Interviewer: What is the target?

Designer: It is a sequence, possibly a single domain, from the retrovirus-related Pol polyprotein of transposon TNT 1-94 in the rust fungus Austropuccinia psidii MF-1.

Interviewer: And the site?

Designer: It is a mostly helical surface, where hydrophobic target residues lie among polar and charged ones. An 88-residue minibinder meets it with helices 1 and 3. All the structures and binding changes here are predictions, with nothing measured.

Interviewer: The target sequence is: MFNRKARIWSKFQKLMYDDSLKDFIENTQKCLNDISAVGIAVEEDILAFSILTKLPEEFHFLIEKATLNAETQGNPNTILNVLHEAALKEEALSMDNTRSLVIKKDNFP

The starting binder is: DDDDDDDDDEFLRSFLYETLKRVLKILDKRVQRIKAKNDGDDDDDDLLEDAKEIKKEVRRAISSDASADELKAVFYRLVDVFVRLIRH

Predicted complex (target, then binder):
Amino acid sequence: MFNRKARIWSKFQKLMYDDSLKDFIENTQKCLNDISAVGIAVEEDILAFSILTKLPEEFHFLIEKATLNAETQGNPNTILNVLHEAALKEEALSMDNTRSLVIKKDNFP
Amino acid sequence: DDDDDDDDDEFLRSFLYETLKRVLKILDKRVQRIKAKNDGDDDDDDLLEDAKEIKKEVRRAISSDASADELKAVFYRLVDVFVRLIRH
Repeated sequence: MFNRKARIWSKFQKLMYDDSLKDFIENTQKCLNDISAVGIAVEEDILAFSILTKLPEEFHFLIEKATLNAETQGNPNTILNVLHEAALKEEALSMDNTRSLVIKKDNFP
Repeated sequence: DDDDDDDDDEFLRSFLYETLKRVLKILDKRVQRIKAKNDGDDDDDDLLEDAKEIKKEVRRAISSDASADELKAVFYRLVDVFVRLIRH
């Protein structure tokens, strides 16, 4: 039991973005489910912000968007929904454009 | 719960250590970007000074035996500065 809590925390702490926002969202959701299942108590707003800070710079506009809304800032599942929507848009854009470095942060409302 | 607050407190402290370290890396990059841009705006000067100050607070908290409450306080101050840097 104590080993399971430590293992789940280590997995979440080591979780990183590796060029697939879809994989990141899926892996993060699995970690959140595990954290809840073993009863690890952590404030939701701290957890939500930690998830956002694992993302590379190109997604940091989502941090700004998410933190403009206090409800979004404090809720990990809402954060994952925002990331999921961004992943769908990025896949659509990537199919038309070479996935170059220039993603303008202001292009989406 | 059987095991009291101790296990949860230790996990929270570990979580905050890792999050604060990661945010410092991002903060440093944003600060360098703002300095290279050299807007000369009064708001930029205040933001850069706030970033300098919070960086000191985070480093001190990470290098000390800070409590979960102290780490949370630093975390929330960091979030305020970080959001302003990201928005810039």

The best design so far serves as the template for each trial. What happens with the binder substitutions Asp1Gln/Arg87His?

Designer: Predicted binding is essentially unchanged, so the start remains the template. Position 1, in a loop, has no lasting contact either way. On helix 3, Arg87 only grazes target Glu64, whereas histidine hydrogen-bonds to it, without evident benefit.

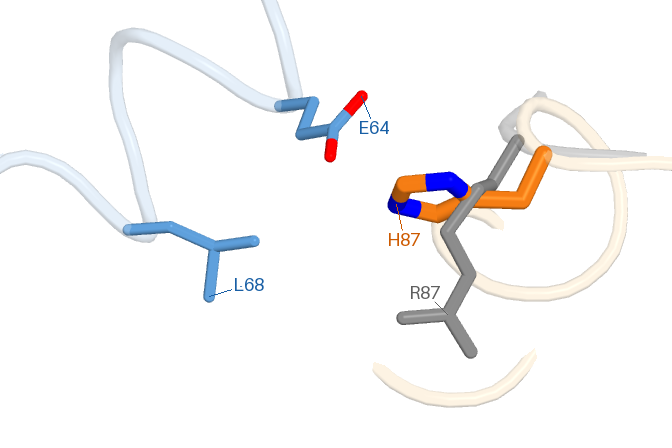
Arg87His near target Glu64 and Leu68, with the old side chain gray, the new one orange and target residues blue. Here and below, any dashes link polar atoms that lie close in one sampled model; the text follows the consensus of the predictions, so the two can differ.

Interviewer: What about Phe11Tyr/Val23Tyr, both on helix 1?

Designer: The pair ranks about level and is not kept. Tyr11 retains phenylalanine's contacts with target Lys5, Ala6 and Trp9 and adds a hydrogen bond to Asn3. Tyr23 still touches target Thr53 and bonds to the Phe49 backbone. Binder Arg22 loses its hydrogen bond to Thr53, which may offset these gains.

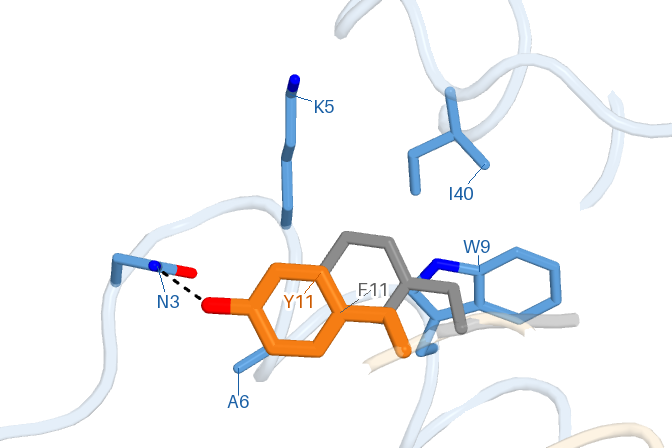
Phe11Tyr with target Asn3, Lys5, Ala6 and Trp9.

Interviewer: And Asp8Trp/Phe11Met, early in that helix?

Designer: The modelled interaction gets stronger, making this the template. Asp8 hardly reaches the target, while tryptophan lies against its Trp9 and Ile40. Met11 keeps target Ala6 and Trp9 and trades Lys5 for Phe2. A large ring probably suits this hydrophobic patch better than a carboxylate, though neither substitution is tested alone.

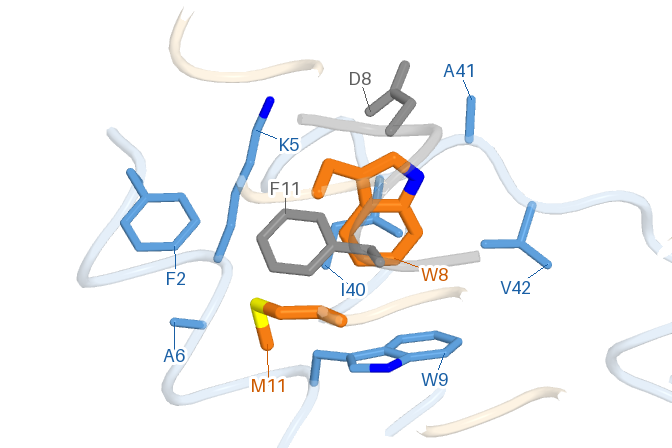
Asp8Trp/Phe11Met with target Phe2, Ala6, Trp9 and Ile40.

Interviewer: How does Phe82Tyr on helix 3 fare?

Designer: It ranks better and is carried forward. Phenylalanine touches target Phe49, Ile63 and Thr67, but tyrosine keeps only Thr67, so its own contacts don't explain the gain. Changes elsewhere may contribute: binder Arg33 now hydrogen-bonds to target His60, and binder Val83 meets target Glu71.

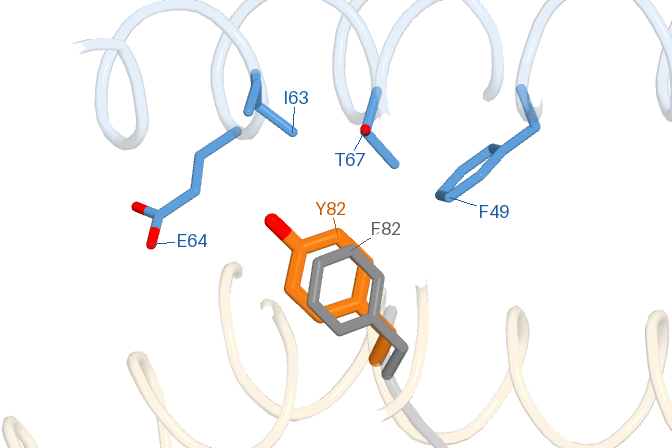
Phe82Tyr with target Phe49, Ile63 and Thr67.

Interviewer: What of Arg33Leu/Phe75Leu, one on each contacting helix?

Designer: The ranking hardly moves, and the template stays. Leu33 gives up arginine's hydrogen bond to target His60 and salt bridge with Glu64. Leu75 holds target Ile46 but no longer reaches Phe49. Those contacts appear dispensable here, unless a new one between binder Arg22 and target Met16 compensates.

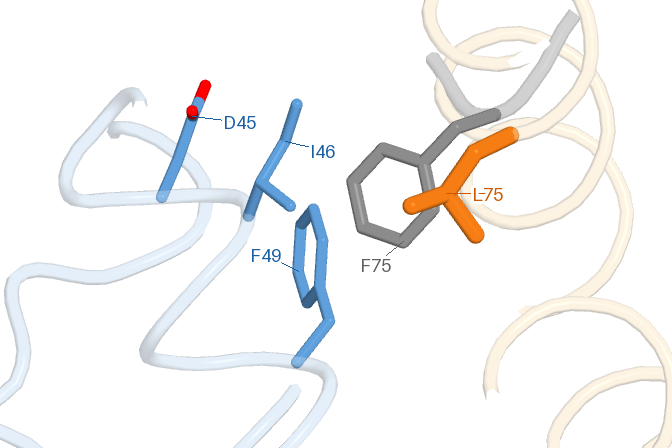
Phe75Leu with target Ile46 and Phe49.

Interviewer: And Val83Arg, late in helix 3?

Designer: Predicted binding is improved, and arginine joins the template. Valine touches target Glu71, whereas arginine rests against Thr67. Its long side chain may cover that surface better. No salt bridge appears, so the contacts offer no support for a charge-pairing explanation.

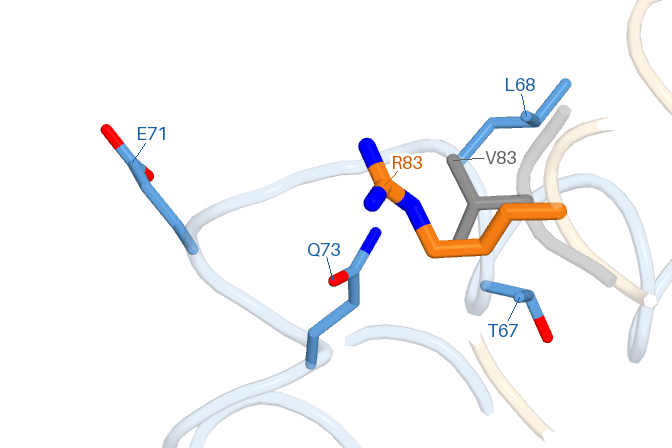
Val83Arg with target Thr67, Leu68, Glu71 and Gln73.

Interviewer: What does Phe15Arg do, in helix 1?

Designer: The modelled interaction gets much weaker, so phenylalanine stays. Its ring nestles among target Trp9, Phe12, Gln13, Ile46 and Ser50. Arginine gains a hydrogen bond to Ser50 but loses Phe12 and Ile46. A charged group is probably a poor replacement in this largely hydrophobic pocket.

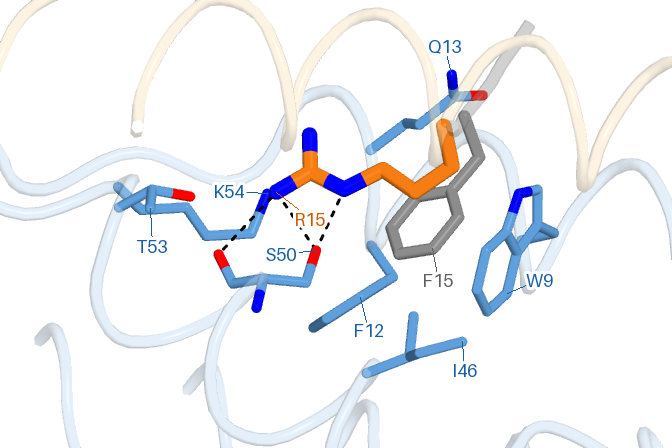
Phe15Arg with target Trp9, Phe12, Gln13, Ile46 and Ser50.

Interviewer: How about Asp7Gln, near that helix's start?

Designer: It makes no appreciable difference to the ranking and is dropped. Both side chains touch target Phe2, a contact that apparently doesn't depend on the charge.

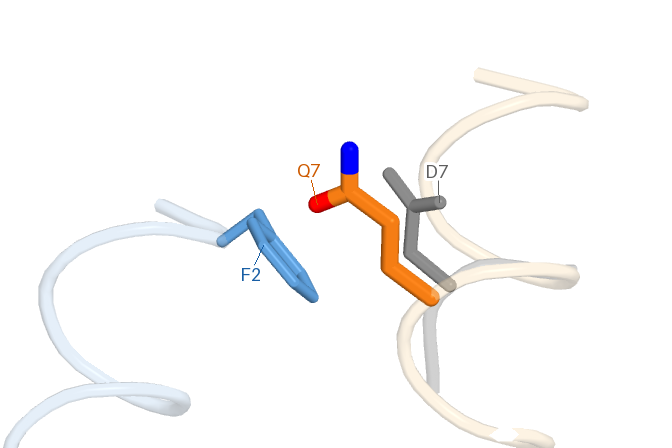
Asp7Gln beside target Phe2.

Interviewer: What follows from Arg22Val/Arg33His, further along helix 1?

Designer: Predicted binding is sharply reduced, and neither is kept. Arg22 reaches target Met16 and hydrogen-bonds to Thr53, despite the like charge of nearby Lys54. Valine only touches Thr53. His33 loses arginine's contacts with target His60 and Glu64. Since leucine at 33 was tolerated earlier, I suspect position 22, but this pair cannot settle it.

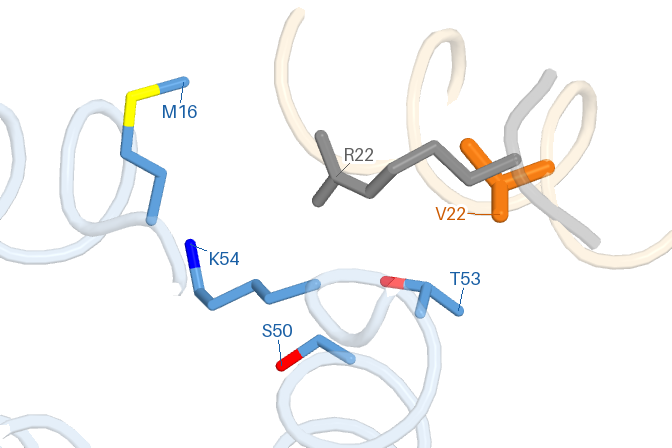
Arg22Val with target Met16, Thr53 and Lys54.

Interviewer: And Phe15Ala/Arg33Lys?

Designer: That design ranks far worse, leaving the template as it is. Of the target residues around Phe15, alanine reaches only Trp9. Lys33 preserves the positive charge, yet makes neither the salt bridge with target Glu64 nor the contact with His60.

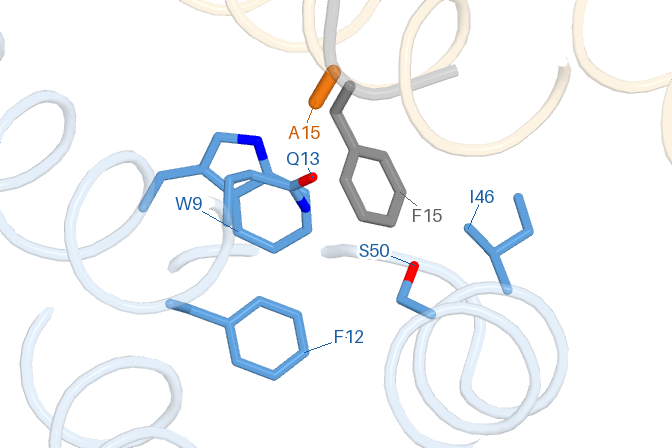
Phe15Ala, from the paired trial, with target Trp9, Phe12, Gln13, Ile46 and Ser50.

Interviewer: What about Phe15Ala alone?

Designer: It too is expected to hurt greatly, and is discarded. Again only target Trp9 remains in contact, while binder Thr19, Val23 and Ile26 shift partners. Removing the ring is therefore enough for a large predicted loss, probably because it empties the pocket and changes how helix 1 sits.

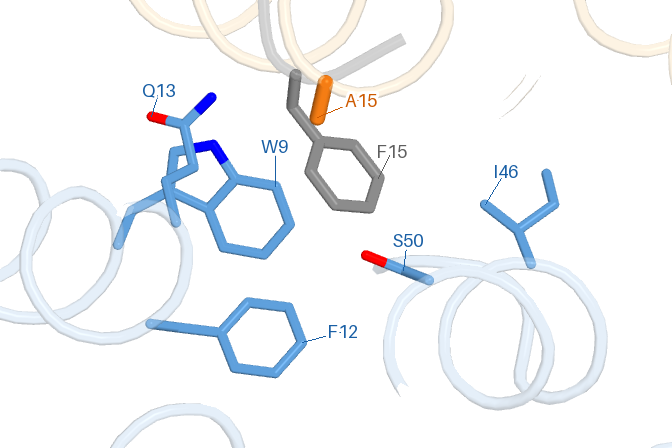
Phe15Ala alone, with target Trp9, Phe12, Gln13, Ile46 and Ser50.

Interviewer: How does Thr19Tyr/Lys72Met turn out, on helices 1 and 3?

Designer: The modelled interaction weakens greatly, so both are set aside. Tyrosine touches target Ser50 as threonine does, adding bulk without new partners. Met72 stays against target Glu43 and Ile46 but cannot form lysine's salt bridge with Glu43. Binder Tyr76 also loses its hydrogen bond to target Asp45. Crowding, the loss of polar pairing, or both could be responsible.

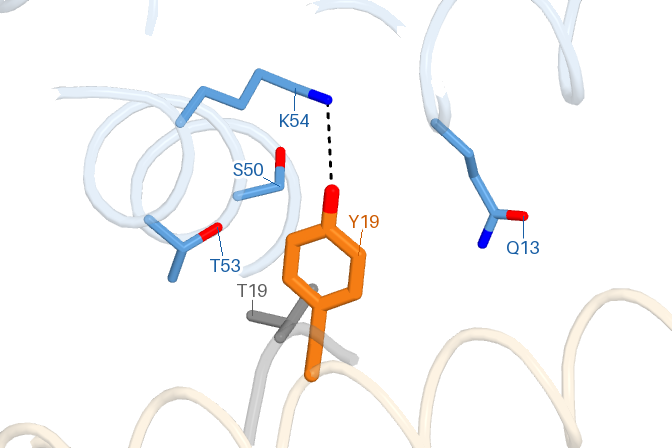
Thr19Tyr with target Gln13, Ser50, Thr53 and Lys54.

Interviewer: And Lys29Val, late in helix 1?

Designer: Predicted binding is about the same, and the template stands. Lysine forms a salt bridge with target Glu57, while valine makes no persistent contact. The bridge seems to contribute little, as is common when water competes for the charges.

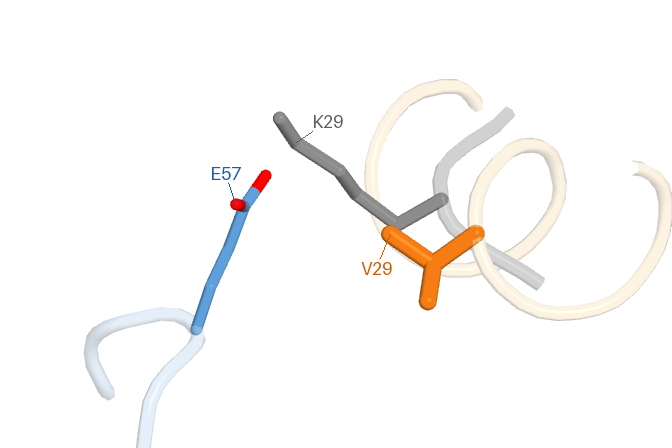
Lys29Val near target Glu57.

Interviewer: What happens with Phe15Met/Ile26Ser?

Designer: It ranks worse and is not adopted. Methionine keeps target Trp9 and Gln13 but loses Phe12, Ile46 and Ser50, suggesting that a flexible hydrophobic chain fills the pocket less well than a ring. Ser26 gives up isoleucine's contact with target Thr53 and merely brushes His60, so it may share the cost.

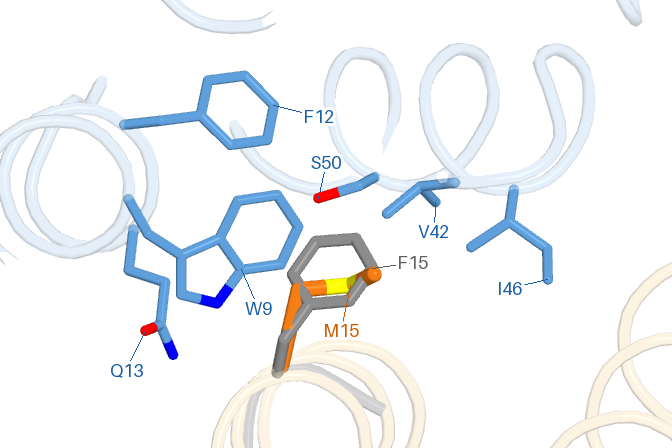
Phe15Met with target Trp9, Phe12, Gln13, Ile46 and Ser50.

Interviewer: What about Asp4Arg, at the beginning of helix 1?

Designer: The modelled interaction is much as before, so aspartate stays. Either residue touches target Phe2, and reversing the charge brings no new partner.

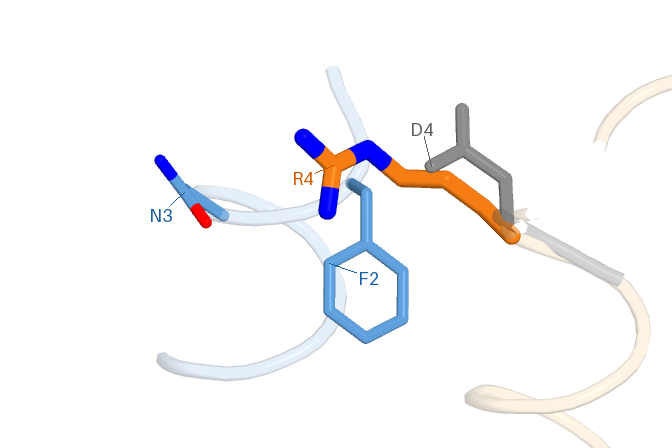
Asp4Arg with target Phe2 and Asn3.

Interviewer: And Lys29His?

Designer: It ranks alongside the template without replacing it. Histidine still touches target Glu57 and adds His60, but the salt bridge goes. As with valine, losing that bridge carries no evident net cost.

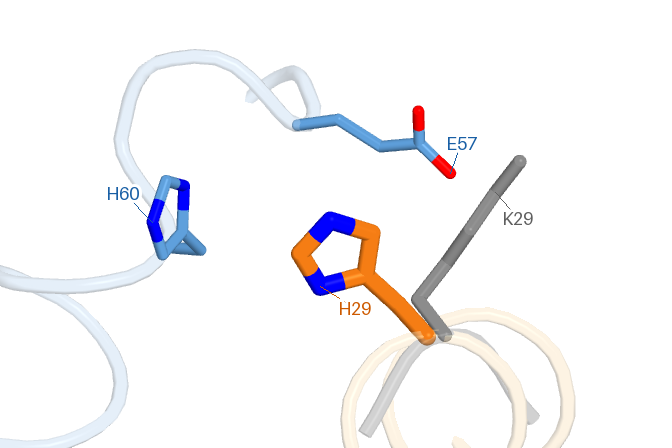
Lys29His with target Glu57 and His60.

Interviewer: How does Ile26Met/Tyr76Met do, on helices 1 and 3?

Designer: Predicted binding is reduced, and neither goes forward. Position 26 moves from target Thr53 to Leu52 and His60. Met76 remains against target Asp45 and Ile46, but has no hydroxyl to hydrogen-bond with Asp45. That loss is a plausible cause, although both pairs that replace Ile26 also rank worse.

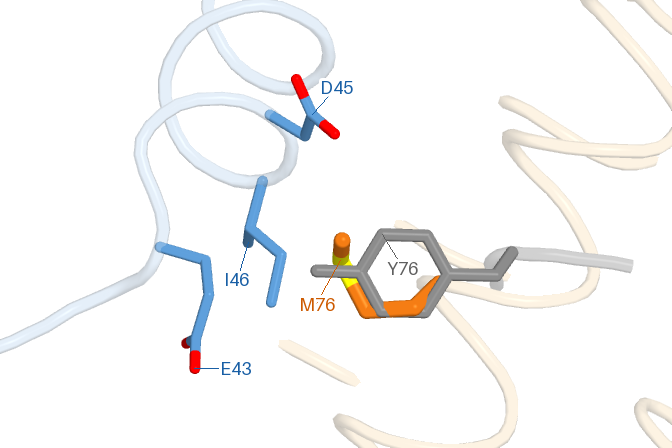
Tyr76Met with target Glu43, Asp45 and Ile46.

Interviewer: And Asp4Trp/Lys29Tyr, toward opposite ends of helix 1?

Designer: Together they are expected to help, and they enter the template. Where aspartate touches only target Phe2, tryptophan also covers Lys5, Ala6 and Ile40. Tyr29 exchanges the salt bridge with target Glu57 for contact with His60. Broader hydrophobic coverage at position 4 would explain why this differs from arginine, but tyrosine's share cannot be separated.

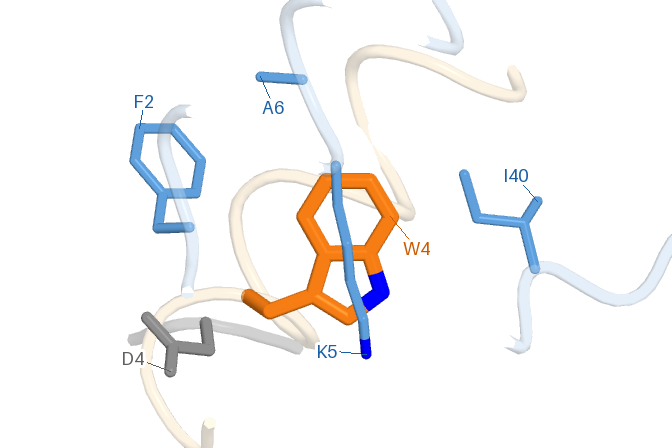
Asp4Trp with target Phe2, Lys5, Ala6 and Ile40.

Interviewer: Which design is best overall?

Designer: That last one, carrying Asp4Trp/Asp8Trp/Phe11Met/Lys29Tyr/Phe82Tyr/Val83Arg. It ranks far better than the start, and its interface is predicted with confidence.

Its sequence is: DDDWDDDWDEMLRSFLYETLKRVLKILDYRVQRIKAKNDGDDDDDDLLEDAKEIKKEVRRAISSDASADELKAVFYRLVDVYRRLIRH

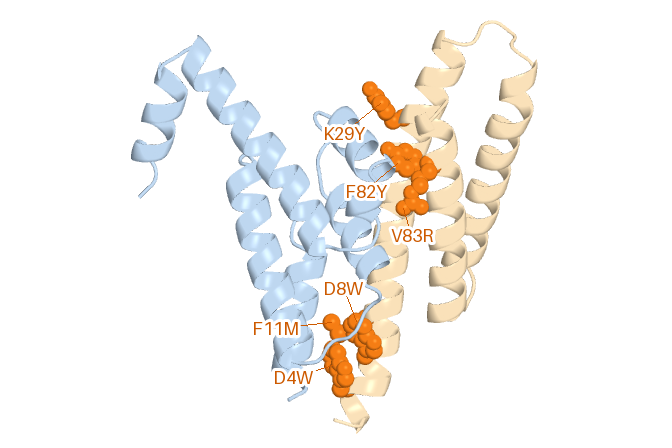
The final complex, with the target pale blue, the binder pale orange and side chains that differ from the start as orange spheres.

Interviewer: So what does this target want from a binder?

Designer: Most clearly, the predictions favor phenylalanine at binder position 15, beside target Trp9 and Phe12. They also favor broad hydrophobic cover of target Phe2, Ala6, Trp9 and Ile40, supplied by binder Trp4, Trp8 and Met11, though these arrive in paired substitutions. On helix 3, Tyr82 and Arg83 each improve predicted binding, and both lie against target Thr67.

With less certainty, they favor keeping binder Arg22 for its reach and hydrogen bond to target Thr53, a compact residue at 19 and isoleucine at 26. The same goes for binder Lys72 and Tyr76, which pair with the target's acidic Glu43 and Asp45. Binder positions 7 and 29 look tolerant.

They argue against shrinking or charging position 15, and against judging a design by its polar bonds alone, since several of those come and go with little change in predicted binding.